The target is an Mrr restriction endonuclease-like protein from Streptomycetaceae, and the sequence used may represent a single domain of it. The binder is a nanobody (VHH) of 117 residues.

Target sequence: MSDDEEYLEKSPAAARMGKAAEYLVAASCILATGGELNVSTSLVDDEGVDLVFHRRGSSTTLAVQVKARMSTGTQVQQGKLMAFVRSQTFQPRSDLDMLFVAVDVERGAIMTAWLIPSATFEAMVTEPNSRGRYRFSASMKPDSKDRWTPFRLTAAELPGRVLDRLAEL

Starting nanobody: QVQLVESGGGLVQPGGSLRLSCAASRSIDSNYVAGWYRQAPGKERESVASHAYESDPQYADSVKGRFTISRDNAKNTVYLQMNSLKPEDTAVYYCTTVNRFKSSRSWGQGTQVTVSS

A model of the two together, with the target as the first chain:
């Protein structure tokens, strides 16, 4: 059995690393925008919304579900991010985006991200696997193309894309 | 909003073919994911085919090799070519589009396909 990223998300260690990735995303967005972006989290862990972004002085929000994978994982070492989304709890809406992020554990930095409107994610997956999960699989290699490449971002591009999404809401 | 109208459904014998069409009210070019879903009586709606402009189409396992999704951008139309039809393909078929970079999805009203002797 490979180092199944799905399984690793269920361990205490994987949960801590996933939460750290969320903080990294939040901090990078706040710092890169000079505080124009602000970020909230839920007091109650529900429905898979990990971060809520807004612009300073605006009531418009963008909810984000984060799926993080670490540079210590086999797939990331091969230049690929693979993650799963539970179909039973996935409910696309106009103010919800999926964020897949690969994290360099040694540097504490975002390597590659994909920010995808939830309705687009729903439209681009076909059916869940036998365990009720949609599979996300995308190349991190800069010169590659796959169906997710239009959403692929460097760490530097991510905060601006969040601002763009907020502006569209 | 994109408005979508399906046509081409009907009654066909097993082993037959049908081509569904989905006319869109505006351009559905590279910014849109096009898709087909179906819903049989008493069952949940399921994805059949989807196509994002720069990539190969994706299909449900139950229809691979028999169905082909395609587009004609000059006519703002999405097609589903259905070959080797089986009774289990009987359903209402819905066309859908999503702007890839926004959270807007449009659905057609559906067209009935019945595969029966």
């Amino acid at each position: 059995m490979s180092d199944d990223e799905e399984y690793l998300e269920k361990s205490p260690a994987a949960a801590r690393m996933g939460k750290a990735a969320e903080y990294l995303v939040a901090a990078s967005c706040i710092l890169a925008t000079g505080g124009e972006l602000n970020v909230s989290t839920s007091l109650v862990d529900d429905e898979g919304v990990d971060l809520v972004f807004h612009r300073r002085g605006s009531s418009t929000t963008l909810a984000v579900q984060v799926k993080a994978r670490m540079s210590t994982g086999t797939q990331v070492q091969q230049g690929k991010l693979m993650a799963f989304v539970r179909s039973q709890t996935f409910q696309p809406r106009s103010d919800l985006d999926m964020l897949f992020v690969a994290v360099d554990v040694e540097r504490g930095a975002i390597m590659t991200a994909w920010l995808i409107p939830s309705a687009t994610f729903e439209a681009m997956v076909t059916e869940p696997n036998s365990r009720g999960r949609y599979r996300f699989s995308a190349s991190m290699k800069p010169d590659s193309k796959d169906r997710w490449t239009p959403f692929r971002l460097t760490a530097a591009e991510l905060p601006g894309r969040v601002l763009d999404r907020l502006a569209e809401l | 909003q994109v408005q979508l109208v399906e046509s081409g459904g009907g009654l066909v014998q097993p082993g037959g073919s049908l081509r569904l069409s989905c006319a869109a009210s505006r351009s559905i070019d590279s910014n849109y994911v096009a898709g087909w879903y179906r819903q049989a009586p008493g069952k949940e709606r399921e994805s059949v085919a989807s196509h994002a402009y720069e990539s190969d189409p994706q299909y449900a396992d139950s229809v691979k090799g028999r169905f082909t999704i395609s587009r004609d951008n000059a006519k703002n139309t999405v097609y589903l070519q259905m070959n080797s039809l089986k009774p289990e393909d009987t359903a209402v078929y819905y066309c859908t589009t999503v702007n890839r970079f926004k959270s807007s999805r449009s659905w057609g009203q559906g067209t009935q396909v019945t595969v029966s002797s």

The site on the target is largely helical, taking in Ala119, Thr120, Glu122, Ala123, Met124, Pro150, Phe151, Arg161, Arg165 and Glu168. A strand contributes Pro117, and loops supply Thr126, Glu127 and Lys145 to Arg147. Residues are numbered sequentially along each chain, not by an antibody scheme.

All structures and outcomes described here are computed predictions, plausible but untested by experiment. Each variant is made from, and compared with, the best design so far, called the template.

## Gln58Phe

In a word, the predicted effect of Gln58Phe is unfavorable. In the template, this CDR2 glutamine rests against target Arg147. An aromatic ring can in principle stack on arginine, but the variant cannot be placed reliably on the target, so contacts offer no explanation. Gln58 stays.

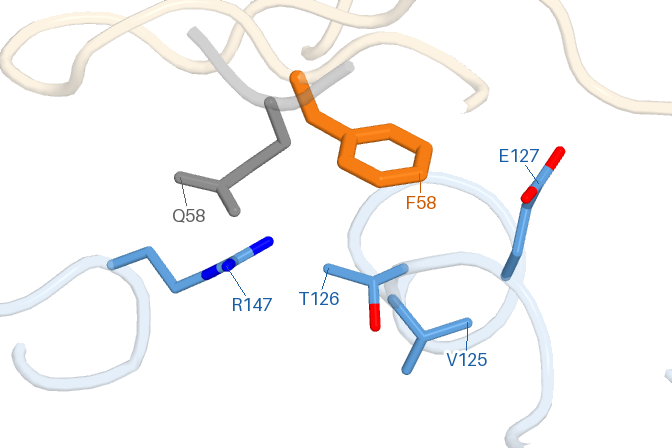
Gln58Phe, with the old side chain in gray, the new one in orange, and target Val125, Thr126, Glu127 and Arg147 in blue. Dashes in these pictures mark polar contacts in a single prediction; a bond that most other predictions lack is treated as absent in the text.

## Arg100Met

When Arg100Met is introduced into the template, predicted binding improves greatly. At this CDR3 position, both residues make a backbone hydrogen bond to target Thr120 and lie against Thr120, Pro150 and Phe151. Methionine probably suits this mostly nonpolar patch because it covers the surface without bringing a charge into it.

Elsewhere, binder Glu54 gains a salt bridge to target Lys145, binder Glu46 is no longer near the like charge of target Glu127, and binder Arg105 loses contact with target Ala123. The variant becomes the template.

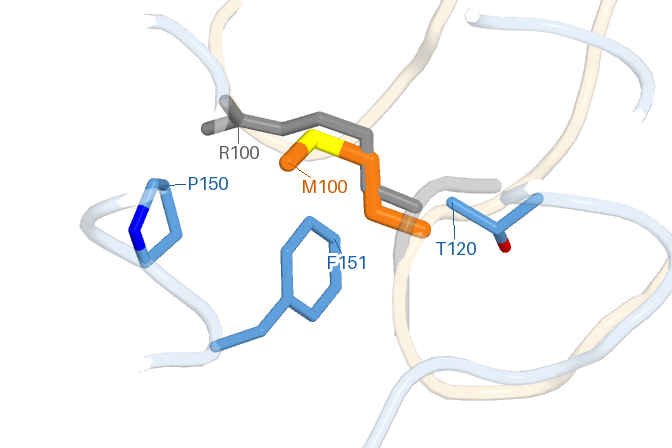
Arg100Met beside target Thr120, Pro150 and Phe151.

## Phe101Leu

With Phe101Leu introduced, the computed affinity falls sharply. The CDR3 phenylalanine lies across target Pro150 and Phe151, whereas leucine reaches only Phe151. Hydrophobicity alone thus seems insufficient, and a broad, flat ring is likely a better match for the proline and its aromatic neighbor. Phe101 is retained.

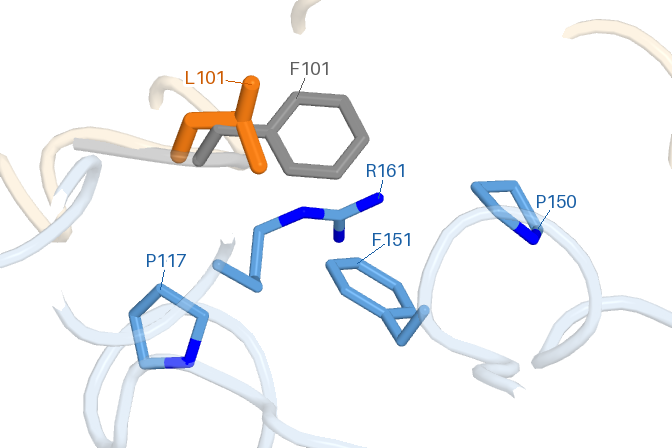
Phe101Leu with target Pro117, Pro150, Phe151 and Arg161.

## Ala52Val and Ser103Gly

Versus the template, the variant carrying Ala52Val and Ser103Gly is predicted to be the stronger binder. In CDR2, Ala52 only grazes target Met124, while the larger valine fits against Met124 and Arg147, plausibly filling spare room. In CDR3, Ser103 contacts target Pro117 and hydrogen-bonds to the backbone of Ala119, while glycine merely skims that stretch.

A hydrogen bond from binder Ser50 to the backbone of target Ala123 is also lost. Neither change can be credited alone, and both are carried forward.

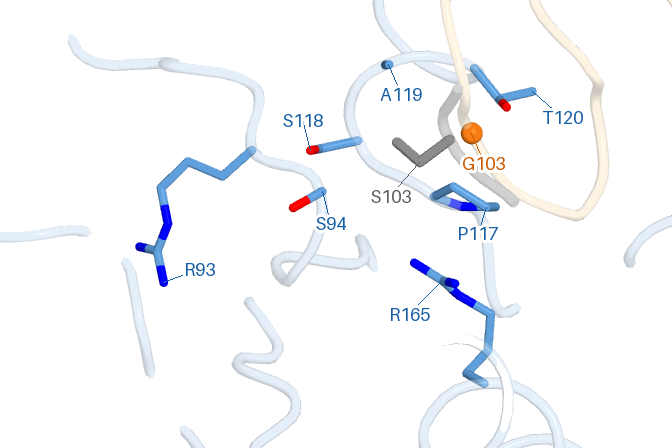
Ser103Gly near target Ser94, Pro117, Ala119 and Thr120.

## Arg105Tyr

In the prediction, the Arg105Tyr variant looks like neither a better nor a worse binder than the template. The CDR3 arginine forms a salt bridge with target Glu122 and a hydrogen bond to the backbone of Ala119. Tyrosine instead hydrogen-bonds to Glu122 and leans on Ala119 and Ala123, while binder Val98 loses contact with Ala119. Gains and losses appear to cancel, and Arg105 is kept.

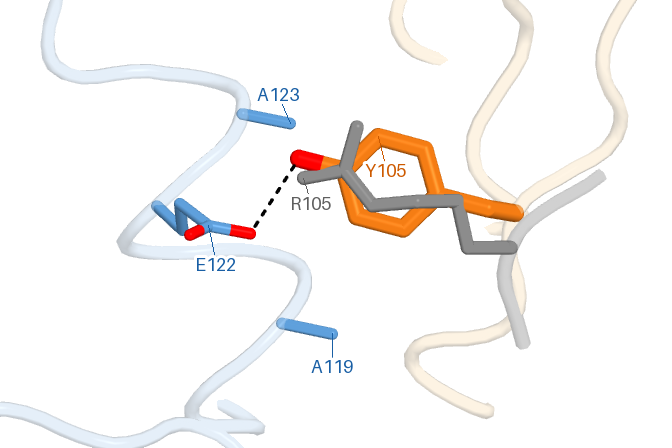
Arg105Tyr alongside target Ala119, Glu122 and Ala123.

## Ser55Phe

Summed up in a word, the modelled effect of Ser55Phe is beneficial. The CDR2 serine meets only target Arg147, but phenylalanine extends along Lys145, Asp146 and Arg147. Although this loop is charged, the long lysine and arginine side chains offer surfaces on which a ring can rest, which may explain the gain. Binder Arg105 loses its hydrogen bond to the backbone of target Ala119. Phe55 joins the template.

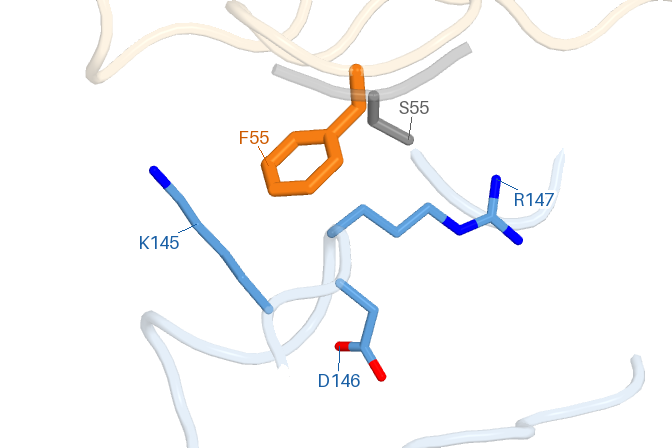
Ser55Phe with target Lys145, Asp146 and Arg147.

## Phe55Glu

When Phe55Glu is introduced, modelled binding declines. Glutamate stays against target Arg147 and forms a salt bridge with it, but gives up Lys145 and Asp146. The charge pair apparently does not repay the lost coverage.

Binder Lys102 gains a backbone hydrogen bond to target Arg165, but binder Ser47 and Ser50 disengage from target Thr126, as does binder Met100 from target Pro150. The template keeps Phe55.

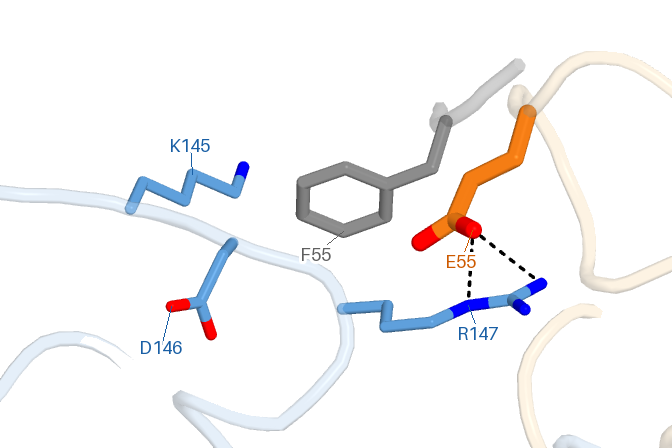
Phe55Glu beside target Lys145, Asp146 and Arg147.

## Val33Asn

With Val33Asn in place, the expected affinity drops steeply. This CDR1 valine sits on target Ala123 and Met124, whereas asparagine makes only glancing contact with them and with Thr120. A polar amide is probably ill suited to this nonpolar face of the helix. Binder Ser47 and Ser50 also lose target Thr126, and binder Gln58 loses target Arg147. The change is discarded.

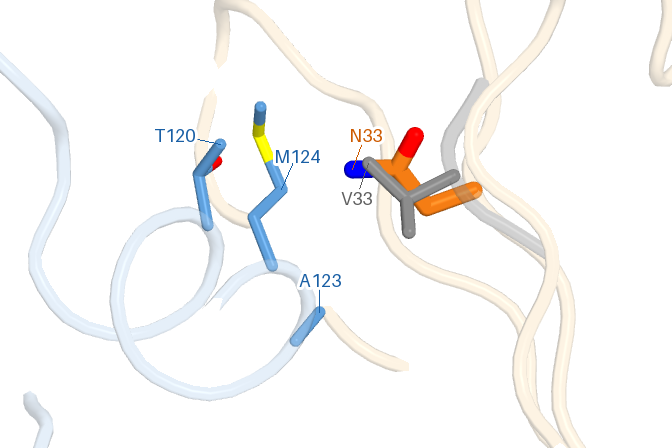
Val33Asn near target Thr120, Ala123 and Met124.

## Glu54Asp and Met100Tyr

Compared with the template, the variant combining Glu54Asp and Met100Tyr is predicted to be the weaker binder. In CDR2, the shorter aspartate scarcely reaches target Lys145, and the salt bridge is lost. Binder Tyr100 keeps the backbone hydrogen bond to target Thr120 and the contacts with Pro150 and Phe151, but its packing moves from Thr120 to Met124.

New hydrogen bonds link binder Tyr100 and Arg105 to the target backbone at Arg147 and Ala119, respectively. The missing salt bridge, the bulkier ring or both may outweigh these, and neither change is kept.

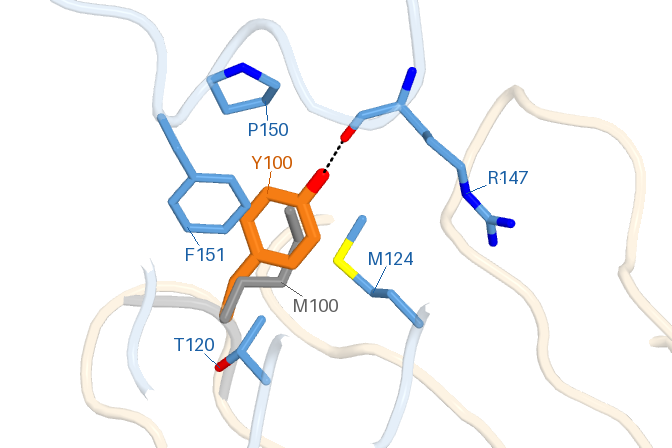
Met100Tyr among target Thr120, Met124, Arg147, Pro150 and Phe151.

## Gly103Gln

As modelled, the Gly103Gln variant looks like a much worse binder than the template. Glycine only brushes the target, whereas glutamine presses on target Ser94, Pro117 and Ala119 and hydrogen-bonds to the backbone of Ser94, Ser118 and Ala119. However, binder Val98 loses contact with target Ala119 and Thr120. The added side chain may prop CDR3 away from the helix, at a cost greater than its own contacts return. Gly103 remains.

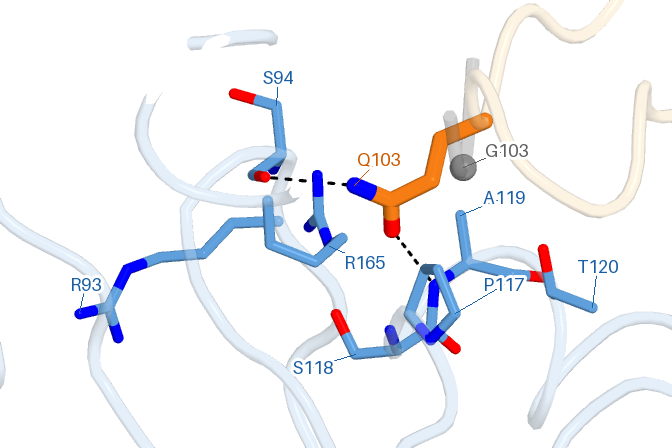
Gly103Gln with target Ser94, Pro117, Ser118, Ala119 and Thr120.

## Val52Glu and Phe101Met

Put briefly, Val52Glu together with Phe101Met is predicted to be very damaging. Glutamate has only a faint hold on target Met124 and Arg147, where valine sits snugly. Methionine leaves target Pro150 and Phe151 for marginal contacts with Pro117, Arg161, Arg165 and Glu168.

The nanobody shifts on the target, separating binder Ser50 from target Thr126 and binder Phe55 from target Lys145. Harm from removing the ring would agree with Phe101Leu, but a charge beside Met124 may also contribute. The template is unchanged.

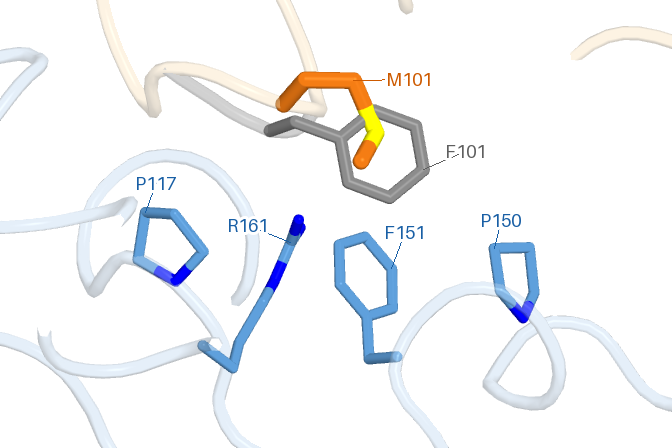
Phe101Met shown with target Pro117, Pro150, Phe151 and Arg161.

## Val33Ala and Val98Thr

When Val33Ala and Val98Thr enter the template together, computed binding weakens. Alanine hardly reaches target Ala123 and Met124. In CDR3, Val98 spans target Ala119, Thr120 and Ala123, while the similarly shaped but more polar threonine retains only Ala123.

Binder Ser50 also loses target Thr126, and binder Met100 loses target Pro150. Thinner nonpolar cover over the helix is a likely cause, although it cannot be apportioned between the changes. Both valines stay.

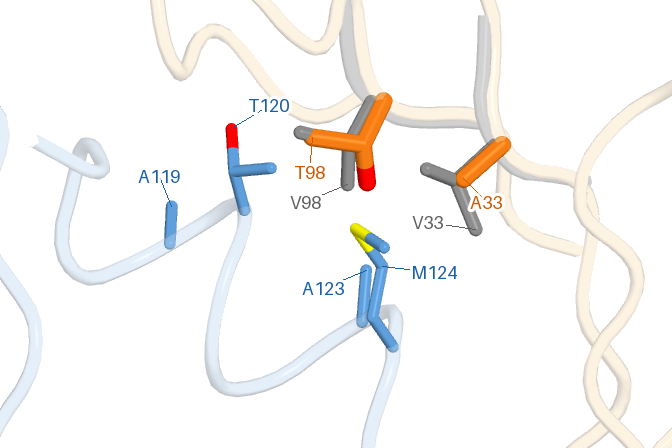
Val98Thr and Val33Ala with target Ala119, Thr120, Ala123 and Met124.

## Met100Pro

With Met100Pro introduced, the predicted affinity falls by a wide margin. The backbone hydrogen bond to target Thr120 survives, but of methionine's packing against Thr120, Pro150 and Phe151, only that with Phe151 remains. Proline is probably too short to cover the patch, and its rigidity may distort CDR3. Binder Val98 also parts from target Ala119, and binder Ser50 from target Thr126. Met100 is retained.

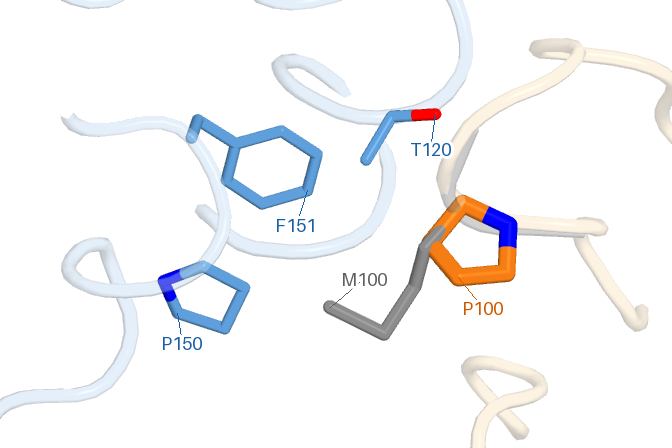
Met100Pro near target Thr120, Pro150 and Phe151.

## Gly103Thr

Against the template, the Gly103Thr variant is expected to be by far the weaker binder. Threonine meets target Ser94, binder Lys102 gains a salt bridge with target Glu168, and binder Arg105 gains contact with target Ala123. Yet binder Val98 again loses target Ala119 and Thr120, and binder Ser50 loses target Thr126. The parallel with glutamine suggests that bulk here unseats the neighboring part of CDR3. Glycine is kept.

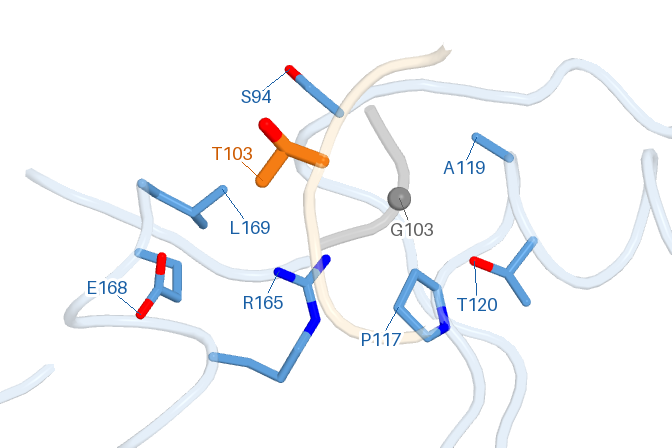
Gly103Thr among target Ser94, Pro117, Ala119, Thr120 and Glu168.

## Lys102Arg

The Lys102Arg variant looks about equal to the template in predicted binding. Either side chain at this CDR3 position makes only slight contact with target Pro117, Arg165 and Glu168. Exchanging one positive residue for another at the margin of the interface seems to matter little, and Lys102 stays.

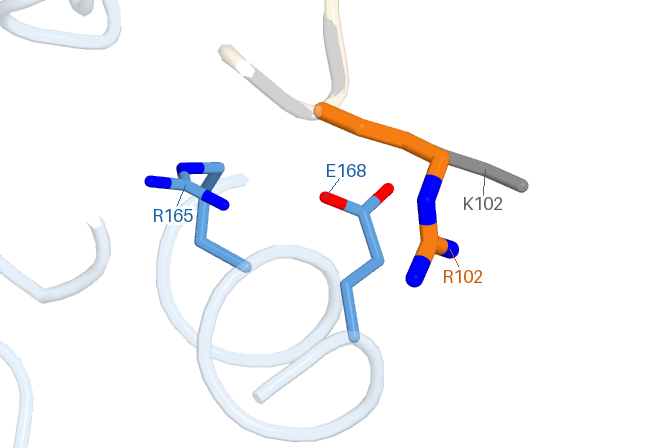
Lys102Arg beside target Arg165 and Glu168.

## Val52Tyr

In a word, the computed effect of Val52Tyr is detrimental. Tyrosine contacts target Met124 and Arg147 just as valine does, but binder Ser47 and Ser50 lose target Thr126, and binder Phe55 loses target Lys145. The ring may be too large for the space, easing its neighbors off the target. Val52 is retained.

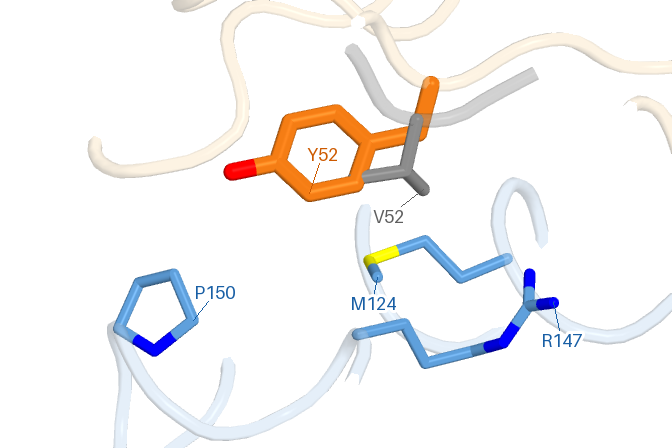
Val52Tyr with target Met124, Arg147 and Pro150.

## Val33Ala and Gly103Leu

When Val33Ala and Gly103Leu are introduced, predicted binding deteriorates severely. In the template, Val33 rests on target Ala123 and Met124, and Gly103 skims target Pro117, Ala119 and Thr120. The variant yields no trustworthy arrangement, so its contacts cannot explain the result. Crowding at position 103 would fit the earlier variants, but the smaller residue at 33 may share the responsibility. Neither change is adopted.

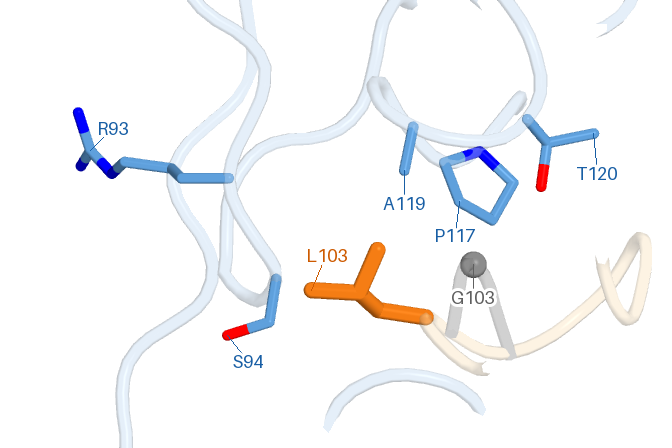
Gly103Leu shown with target Arg93, Ser94, Pro117, Ala119 and Thr120.

## The resulting design and the target's preferences

The best design overall carries Ala52Val, Ser55Phe, Arg100Met and Ser103Gly. It is predicted to bind far better than the starting nanobody, and its interface is modelled with confidence.

Final nanobody: QVQLVESGGGLVQPGGSLRLSCAASRSIDSNYVAGWYRQAPGKERESVASHVYEFDPQYADSVKGRFTISRDNAKNTVYLQMNSLKPEDTAVYYCTTVNMFKGSRSWGQGTQVTVSS

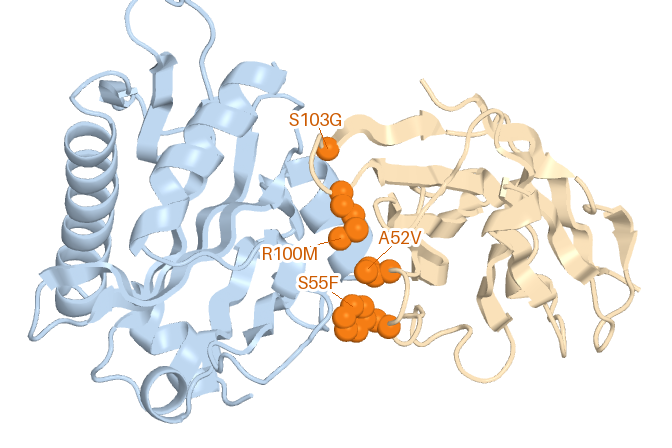
The final complex, with the target in pale blue, the binder in pale orange, and side chains that differ from the start as orange spheres.

The predictions favor a closely fitted nonpolar center. Binder Val33 and Val98 cover the target helix between Ala119 and Met124, and a medium-sized hydrophobic residue at 52 lies against target Met124 and Arg147. Target Pro150 and Phe151 are best served by a flexible, uncharged methionine at binder position 100 and an aromatic ring at 101. Glycine is preferred at 103, apparently because it lets Val98 stay on the helix.

Around this center, the predictions favor a ring at binder position 55 along the target loop from Lys145 to Arg147. The preferred design also has salt bridges from binder Glu54 to target Lys145 and from binder Arg105 to target Glu122, and a hydrogen bond from binder Ser50 to target Thr126 that many poorer variants lack. There is some latitude at 105, which accepts tyrosine, and at 102, which accepts arginine.

The predictions argue against a polar residue at 33, a large ring at 52, arginine or proline at 100, loss of the ring at 55 or 101, and bulk at 103. On this target, a new hydrogen bond or salt bridge is not expected to help when it comes at the expense of nonpolar packing.